Binder substitutions at the surface of a bacterial inorganic triphosphatase

The target, a bacterial inorganic triphosphatase: MGVEIERKFLVQGSAWKTLGEPVFFRQGYLSSQKERTVRVRIEGERAVITIKSKSVGATRGEWEYPIPVADAAELLDGLCEQPLIEKYRRKIAVGAHVWEVDEFLGANAGLVVAEIELGAEDEAFDQPDWVSDEVTDDARYYNSNLIRHPYCNW

The starting design, an 87-residue minibinder: GSDKEEPYKSLLKFILSALDYPDYLENEEEQQEFIRKFVRFLIKYRRVLKNNDDEAKKKFNDDAAELEKFFAEAKKKKEEEEKKKKQ

This is the structural model for those sequences.
Amino acid sequence: MGVEIERKFLVQGSAWKTLGEPVFFRQGYLSSQKERTVRVRIEGERAVITIKSKSVGATRGEWEYPIPVADAAELLDGLCEQPLIEKYRRKIAVGAHVWEVDEFLGANAGLVVAEIELGAEDEAFDQPDWVSDEVTDDARYYNSNLIRHPYCNW
Amino acid sequence: GSDKEEPYKSLLKFILSALDYPDYLENEEEQQEFIRKFVRFLIKYRRVLKNNDDEAKKKFNDDAAELEKFFAEAKKKKEEEEKKKKQ
């Protein structure tokens, strides 16, 4: 459990579509409250449950545990807030970093967001040609917000 | 309506309170056991909602209370161990 430094970008062009292997993600929230979230996600043929708390002093909690895919499917279908988020994630290596490019489906179709995790806020990284505007601080692009305010309604 | 959602709210509240005390679940085996119990409780809760069975509701509430007790005992044990190390 730790601190993530993550930056989000829009993409441009189509070059990213041939990079990396797309993996189908299906995810939802047992609780999407911003102070404490409980997320269930199927990632291809594996599944995880992720619990995040708000920061208290120096403590920031993120706990992620594998769970059986069948249990995850039952939770997503029966208990998670609707609608679910579905997307393809591609991991694309660029220099010393790995970008995660999410191509959203369903109510968020047409949205593609690229993310890169950094070791420090000012860490330098190569921006490939298919990366465009930074949207890190735009809350509309948070997955938890896309369930209530999907791209199709922007 | 509201009585069908009470076990879900209780279990979710328990999970959210667990997020305030991450350190006493630092043992990987205890963490896995907690998550396993939590996931199984959620599956039982879904079945309670679907079946509307009073016996199943009681059983689920009893299981949720047991999970809360397990968590509270783990916290107490860690606090006692920390006191011994400081003495």

Two binder helices cover the site. On the target, it comprises strand residues (Leu30, Ser31, Val38, Ile49, Ile51, Trp63, Tyr65), loop residues (Gln33, Arg36, Ser53, Ile67) and helical residues (Asp71, Glu74, Leu75, Gly78, Leu79). All structures and outcomes here are computed, not measured. Each variant is compared with its parent, the best design so far.

The first variant has lysine in place of Arg40 and glutamine in place of Arg46, both in the second helix. Arg40 has no steady partner, while Arg46 lies against the target's Gly78 and Leu79. Is this a predicted gain of binding? No, it is a loss. No reliable pose emerges to show which substitution matters.

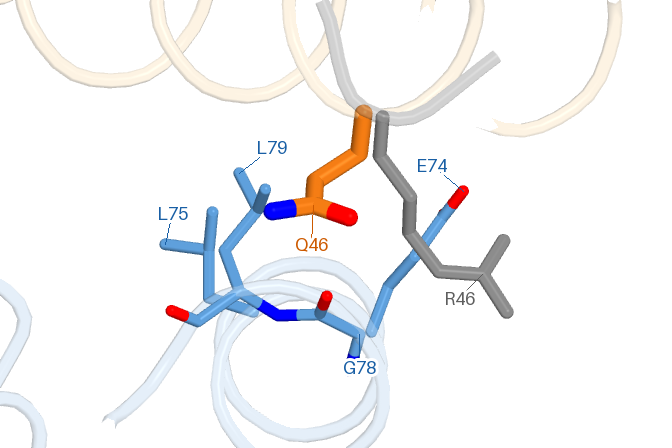
Glutamine at 46, overlaid on the parent's pose near the target's Glu74, Leu75, Gly78 and Leu79, with old side chains gray, new ones orange and target residues blue. Throughout, dashed lines are the polar contacts of just the one model drawn; the text goes by what most predictions agree on, which may be fewer bonds.

Tyr45, in the same helix, rests on the target's Leu79. With methionine in its place, is tighter binding predicted? No, it is essentially unchanged. The pose is uncertain, however, so this is weak evidence that the ring is dispensable. The parent stays.

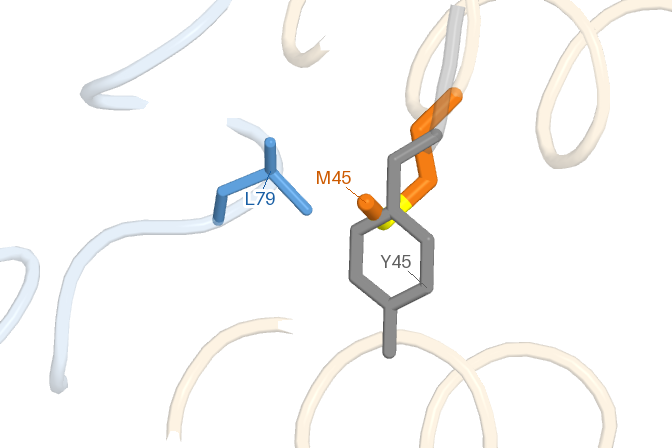
Methionine in place of Tyr45, with the target's Leu79.

Earlier in that helix, glutamate goes in place of Gln31 and leucine in place of Ile35. Both original residues touch the target's Tyr65, and Ile35 also meets Ile49. Does the prediction show gain, loss or no change? Loss. Without a trustworthy pose, the effects of charge and shape remain unexplained.

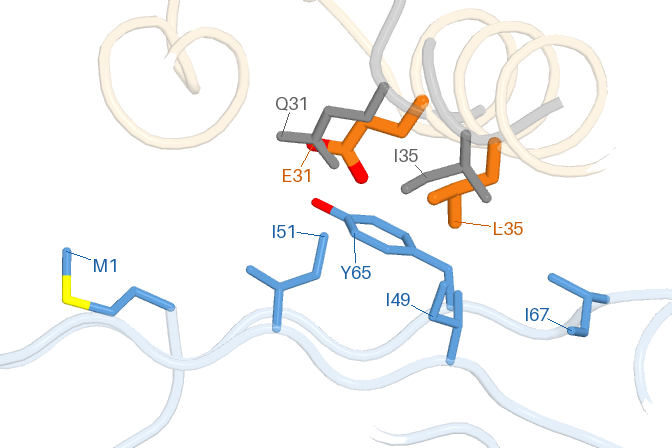
Glu31 and Leu35, with the target's Ile49, Ile51, Tyr65 and Ile67.

In the first helix, Leu19 leans on the target's Arg36 and Ile51. With serine in its place, is the binder expected to hold on as well? Yes, and even better, so this becomes the parent. Serine only grazes Arg36, the binder's Tyr21 gains contact with the target's Trp63, and the binder's Asp20 loses its salt bridge to Arg36. A smaller side chain may let the helix settle more comfortably.

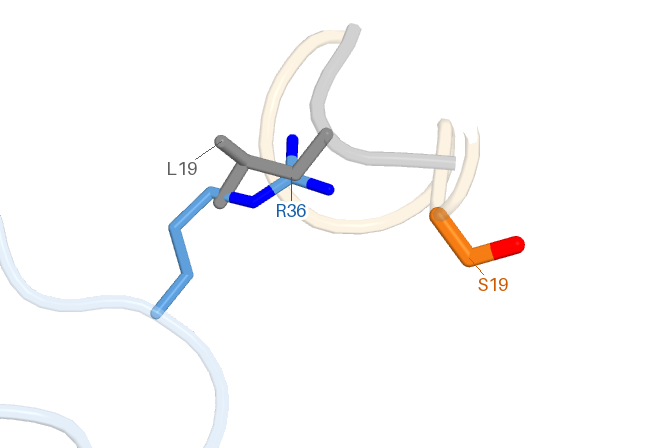
Serine in place of Leu19, with the old binder overlaid, near the target's Arg36.

Nearby, valine goes in place of Ala18, whose backbone hydrogen-bonds to the target's Arg36, and leucine in place of Pro22, which touches Trp63. Does this compromise predicted recognition? No, recognition improves, and both are carried forward. Val18 meets the target's Ile51, and Leu22 spans Ile51, Trp63 and Tyr65. The binder's Tyr21 leaves that patch, while its Ile15 reaches the target's Leu30 and Val38. Together, the new side chains probably cover the hydrophobic strands better.

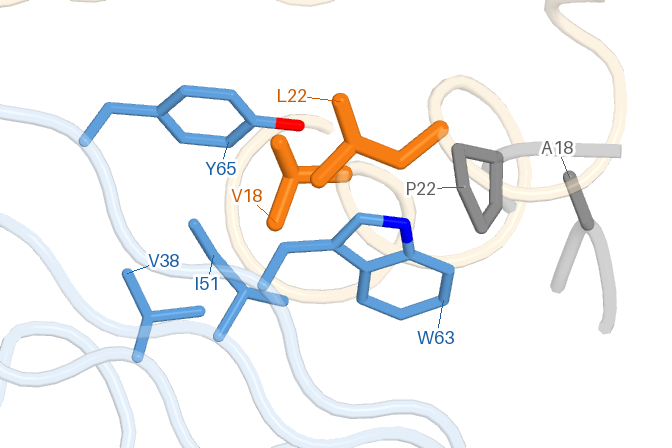
Val18 and Leu22, with the target's Val38, Ile51, Trp63 and Tyr65.

The next variant has phenylalanine in place of Leu16, which touches the target's Gln33 and Arg36, and histidine in place of Leu22, which covers Ile51, Trp63 and Tyr65. Is it predicted to bind worse? Yes, worse. Phe16 keeps its partners but loses a backbone hydrogen bond to Arg36, and His22 retains only Trp63. A polar ring may suit this hydrophobic patch poorly, though either substitution could contribute.

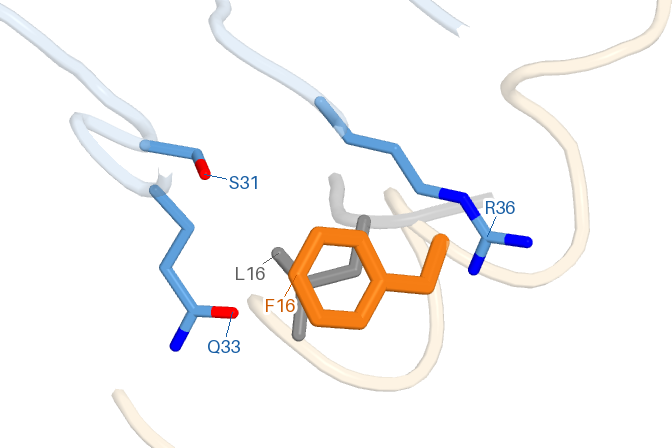
Phenylalanine in place of Leu16, with the target's Ser31, Gln33 and Arg36.

In the current parent, Arg40 forms a salt bridge with the target's Asp71, and Arg46 forms one with Glu74 while resting on Gly78 and Leu79. Should phenylalanine in place of Arg40, with tyrosine in place of Arg46, count as a predicted gain? No, it loses binding. Phe40 finds no steady partner, and Tyr46 keeps the packing without the salt bridge. Removing positive charge beside an acidic helix is a plausible cause.

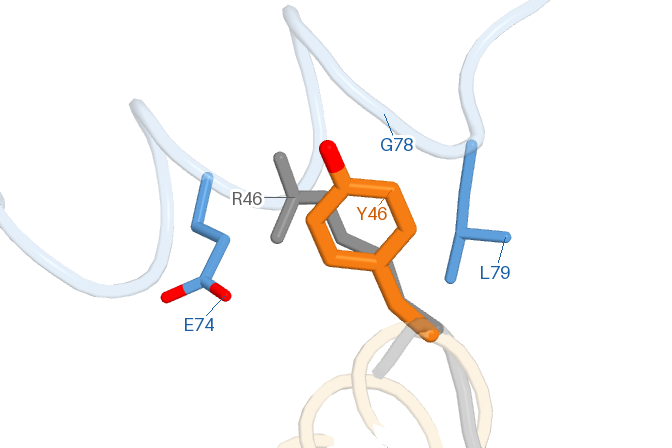
Tyrosine in place of Arg46, with the target's Glu74, Gly78 and Leu79.

The binder's Glu30, in the second helix, makes no lasting target contact. Does aspartate in its place tighten modelled binding? No, it is essentially unchanged. Aspartate keeps the charge and likewise stays clear of the target, so little effect makes sense. The parent stays.

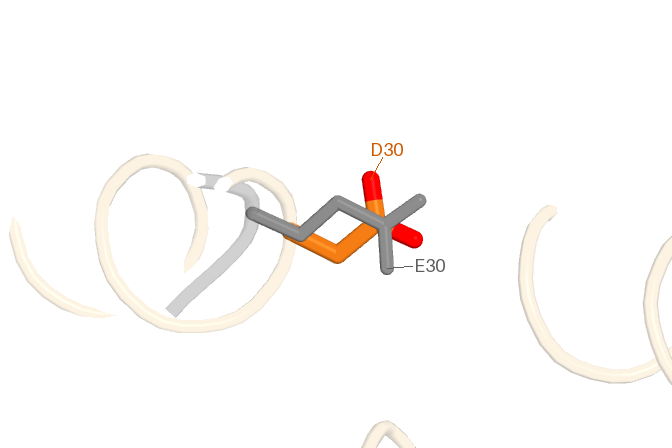
Aspartate in place of Glu30, with no target residue close enough to draw.

Now tyrosine goes in place of Leu11, a first-helix residue touching the target's Leu79, and leucine in place of Ile43, which sits against Asp71, Glu74 and Leu75. Is the computed result gain, loss or no change? Gain, making this the parent. Tyr11 only brushes the target's Leu30 and Leu79, and Leu43 keeps the same partners. Nearby, the binder's Phe38 and Tyr45 regain the target's Ile49 and Leu79, respectively, though some contacts elsewhere lapse. The second helix may seat better, but neither substitution can be credited alone.

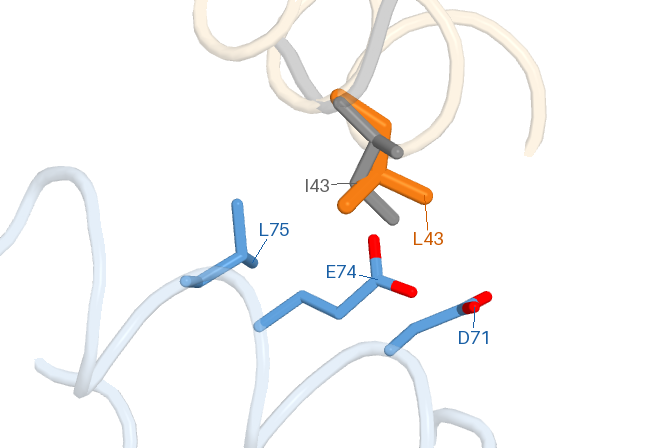
Leucine in place of Ile43, with the target's Asp71, Glu74 and Leu75.

Asparagine goes in place of Ser17, which has no steady partner, and valine in place of Ile35, which touches the target's Tyr65. Is the variant expected to hold on as well? Yes, about as well, so the parent stays. Asn17 skims the target's Arg36, and Val35 still reaches Tyr65, suggesting that isoleucine's extra carbon is not essential.

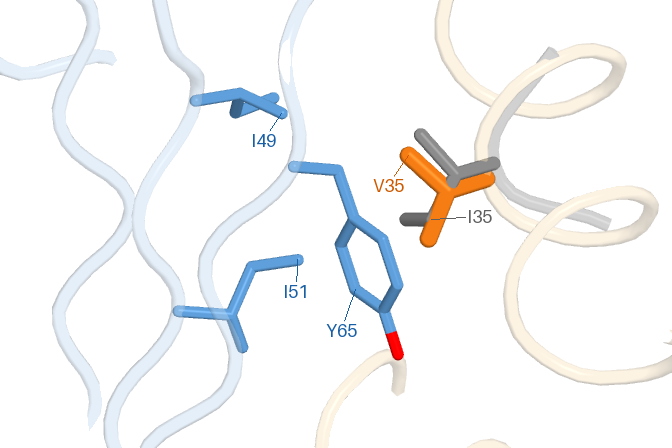
Valine in place of Ile35, with the target's Ile49, Ile51 and Tyr65.

Ile15 rests on the target's Leu30, and Leu22 on Ile51, Trp63 and Tyr65. Does valine in place of Ile15, with glutamate in place of Leu22, compromise predicted recognition? Yes, severely. Val15 shifts to the target's Val38, and Glu22 keeps only Trp63. As with histidine, a polar residue at 22 gives up hydrophobic coverage, and burying a charge would add to the cost. Valine may share responsibility.

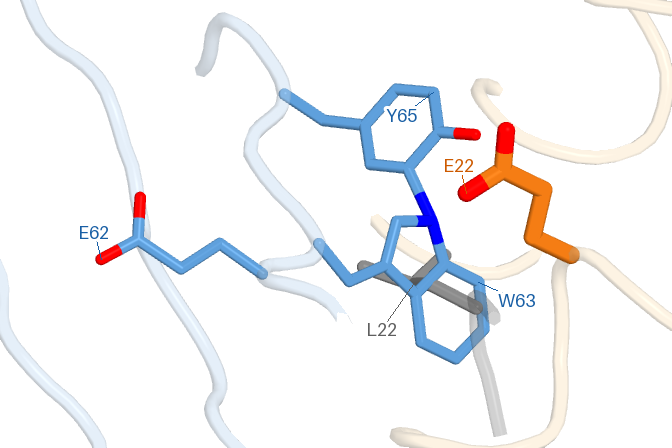
Glutamate in place of Leu22, with the old binder overlaid, near the target's Glu62, Trp63 and Tyr65.

Next, glutamate goes in place of Asp20, which again forms a salt bridge with the target's Arg36, and phenylalanine in place of Leu42, which touches Leu75. Is predicted binding worse? Yes, far worse. Glu20 loses the bridge despite keeping its charge. Phe42 meets the target's Leu30 and Leu79 instead of Leu75, and the binder's Ile15 loses Leu30. The longer acid may be misaligned, the ring may crowd its neighbors, or both.

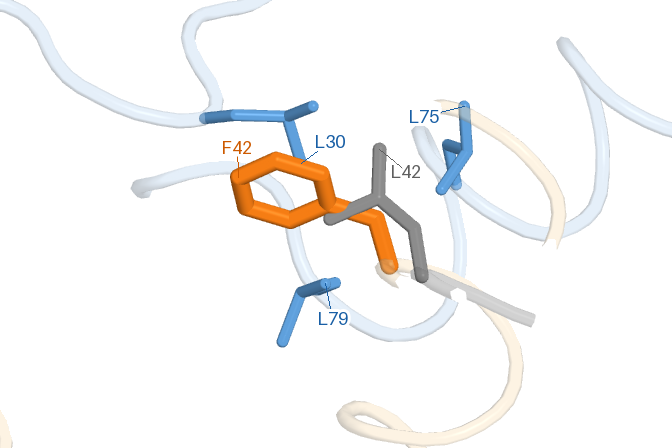
Phenylalanine in place of Leu42, with the target's Leu30, Leu75 and Leu79.

Arg40 has no steady partner in this parent, while Leu43 lies against the target's Asp71, Glu74 and Leu75. Is tryptophan in place of Arg40, with valine in place of Leu43, a predicted gain? No, it is a large loss. Trp40 finds no partner and Val43 keeps the same ones, so the contacts do not explain the result.

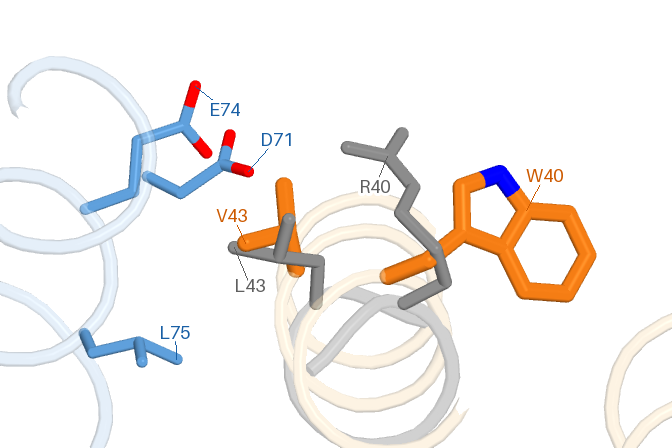
Trp40 and Val43, with the target's Asp71, Glu74 and Leu75.

Tyrosine goes in place of Ile15, which touches the target's Leu30, and glutamate in place of Leu43, beside Asp71, Glu74 and Leu75. Is this variant predicted to bind more tightly? No, much more weakly. No dependable pose is found. Glutamate could be repelled by the target's acids, and tyrosine could be too bulky, but both ideas are conjecture.

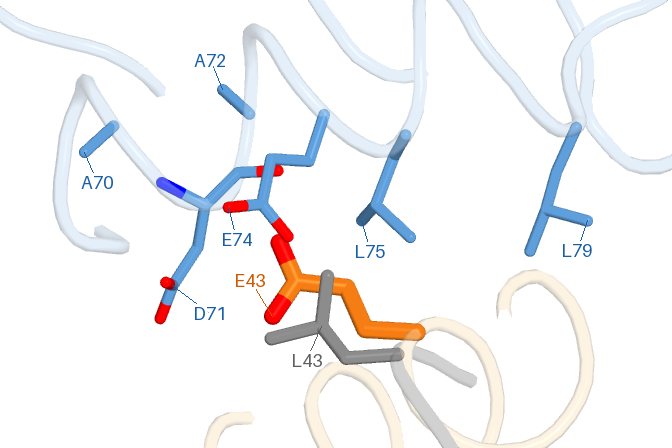
Glutamate in place of Leu43, overlaid on the parent's pose near the target's Asp71, Glu74, Leu75 and Leu79.

Leu16 lies against the target's Arg36 and hydrogen-bonds to it through the backbone. Is gain, loss or no change predicted for asparagine in its place? No appreciable change, so the parent stays. The packing disappears but the hydrogen bond survives, suggesting that the backbone matters more here than the side chain.

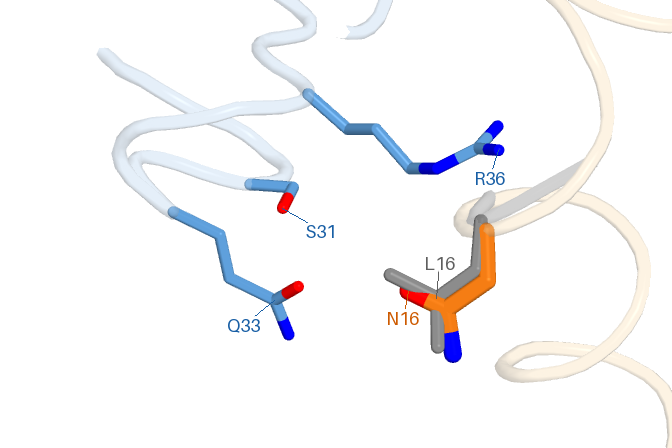
Asparagine in place of Leu16, with the target's Ser31, Gln33 and Arg36.

Phenylalanine goes in place of Tyr11, which brushes the target's Leu30 and Leu79, and tyrosine in place of Phe38, which rests on Ile49. Is the variant expected to hold on as well? No, less well. Phe11 touches Leu79 and Tyr38 keeps Ile49, so the contacts offer little explanation. A hydroxyl may be unwelcome at 38, or missed at 11.

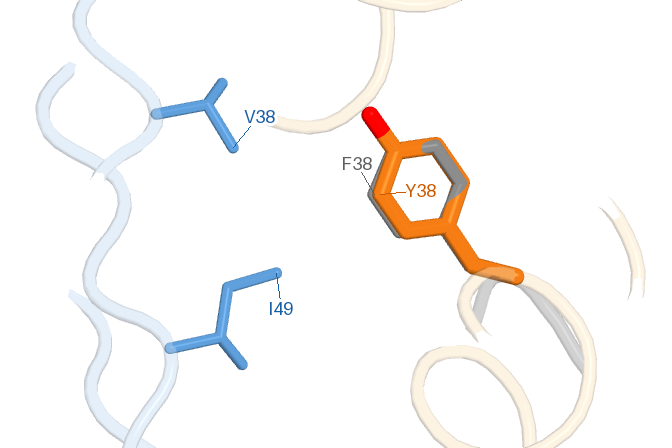
Tyrosine in place of Phe38, with the target's Val38 and Ile49.

The best design overall carries Tyr11, Val18, Ser19, Leu22 and Leu43. It is predicted to bind far better than the starting design, with a confidently modelled interface.

Its sequence: GSDKEEPYKSYLKFILSVSDYLDYLENEEEQQEFIRKFVRFLLKYRRVLKNNDDEAKKKFNDDAAELEKFFAEAKKKKEEEEKKKKQ

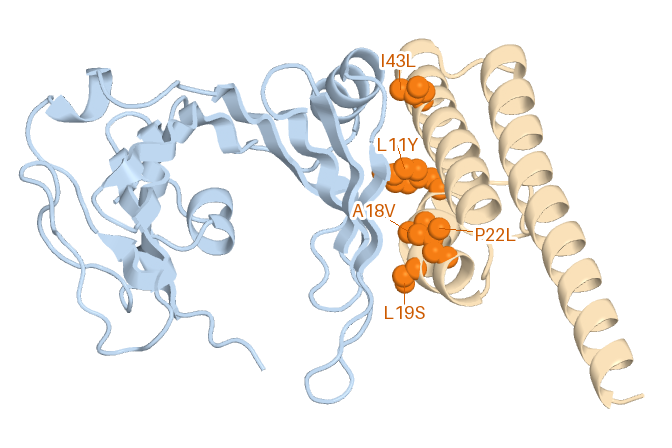
The final complex, with the target pale blue, the binder pale orange and side chains that differ from the start as orange spheres.

Against this target's strands, the predictions favor aliphatic side chains: binder Ile15 on Leu30, Val18 on Ile51, and Leu22 across Ile51, Trp63 and Tyr65. The binder's Phe38 covers Ile49, and isoleucine or valine at 35 meets Tyr65. Around the target's Arg36, they favor polar partners: a small serine at 19, which hydrogen-bonds to it in the final model, aspartate at 20 and the backbone at 16. Along the target's helix, they favor leucines at 42 and 43 against Leu75, with Arg46 reaching Glu74, Gly78 and Leu79.

They argue against polar or charged residues at 22, glutamate or valine at 43, larger side chains at 20 and 42, and replacing the arginines at 40 and 46. These cautions all come from paired substitutions, so each is less certain for a single position.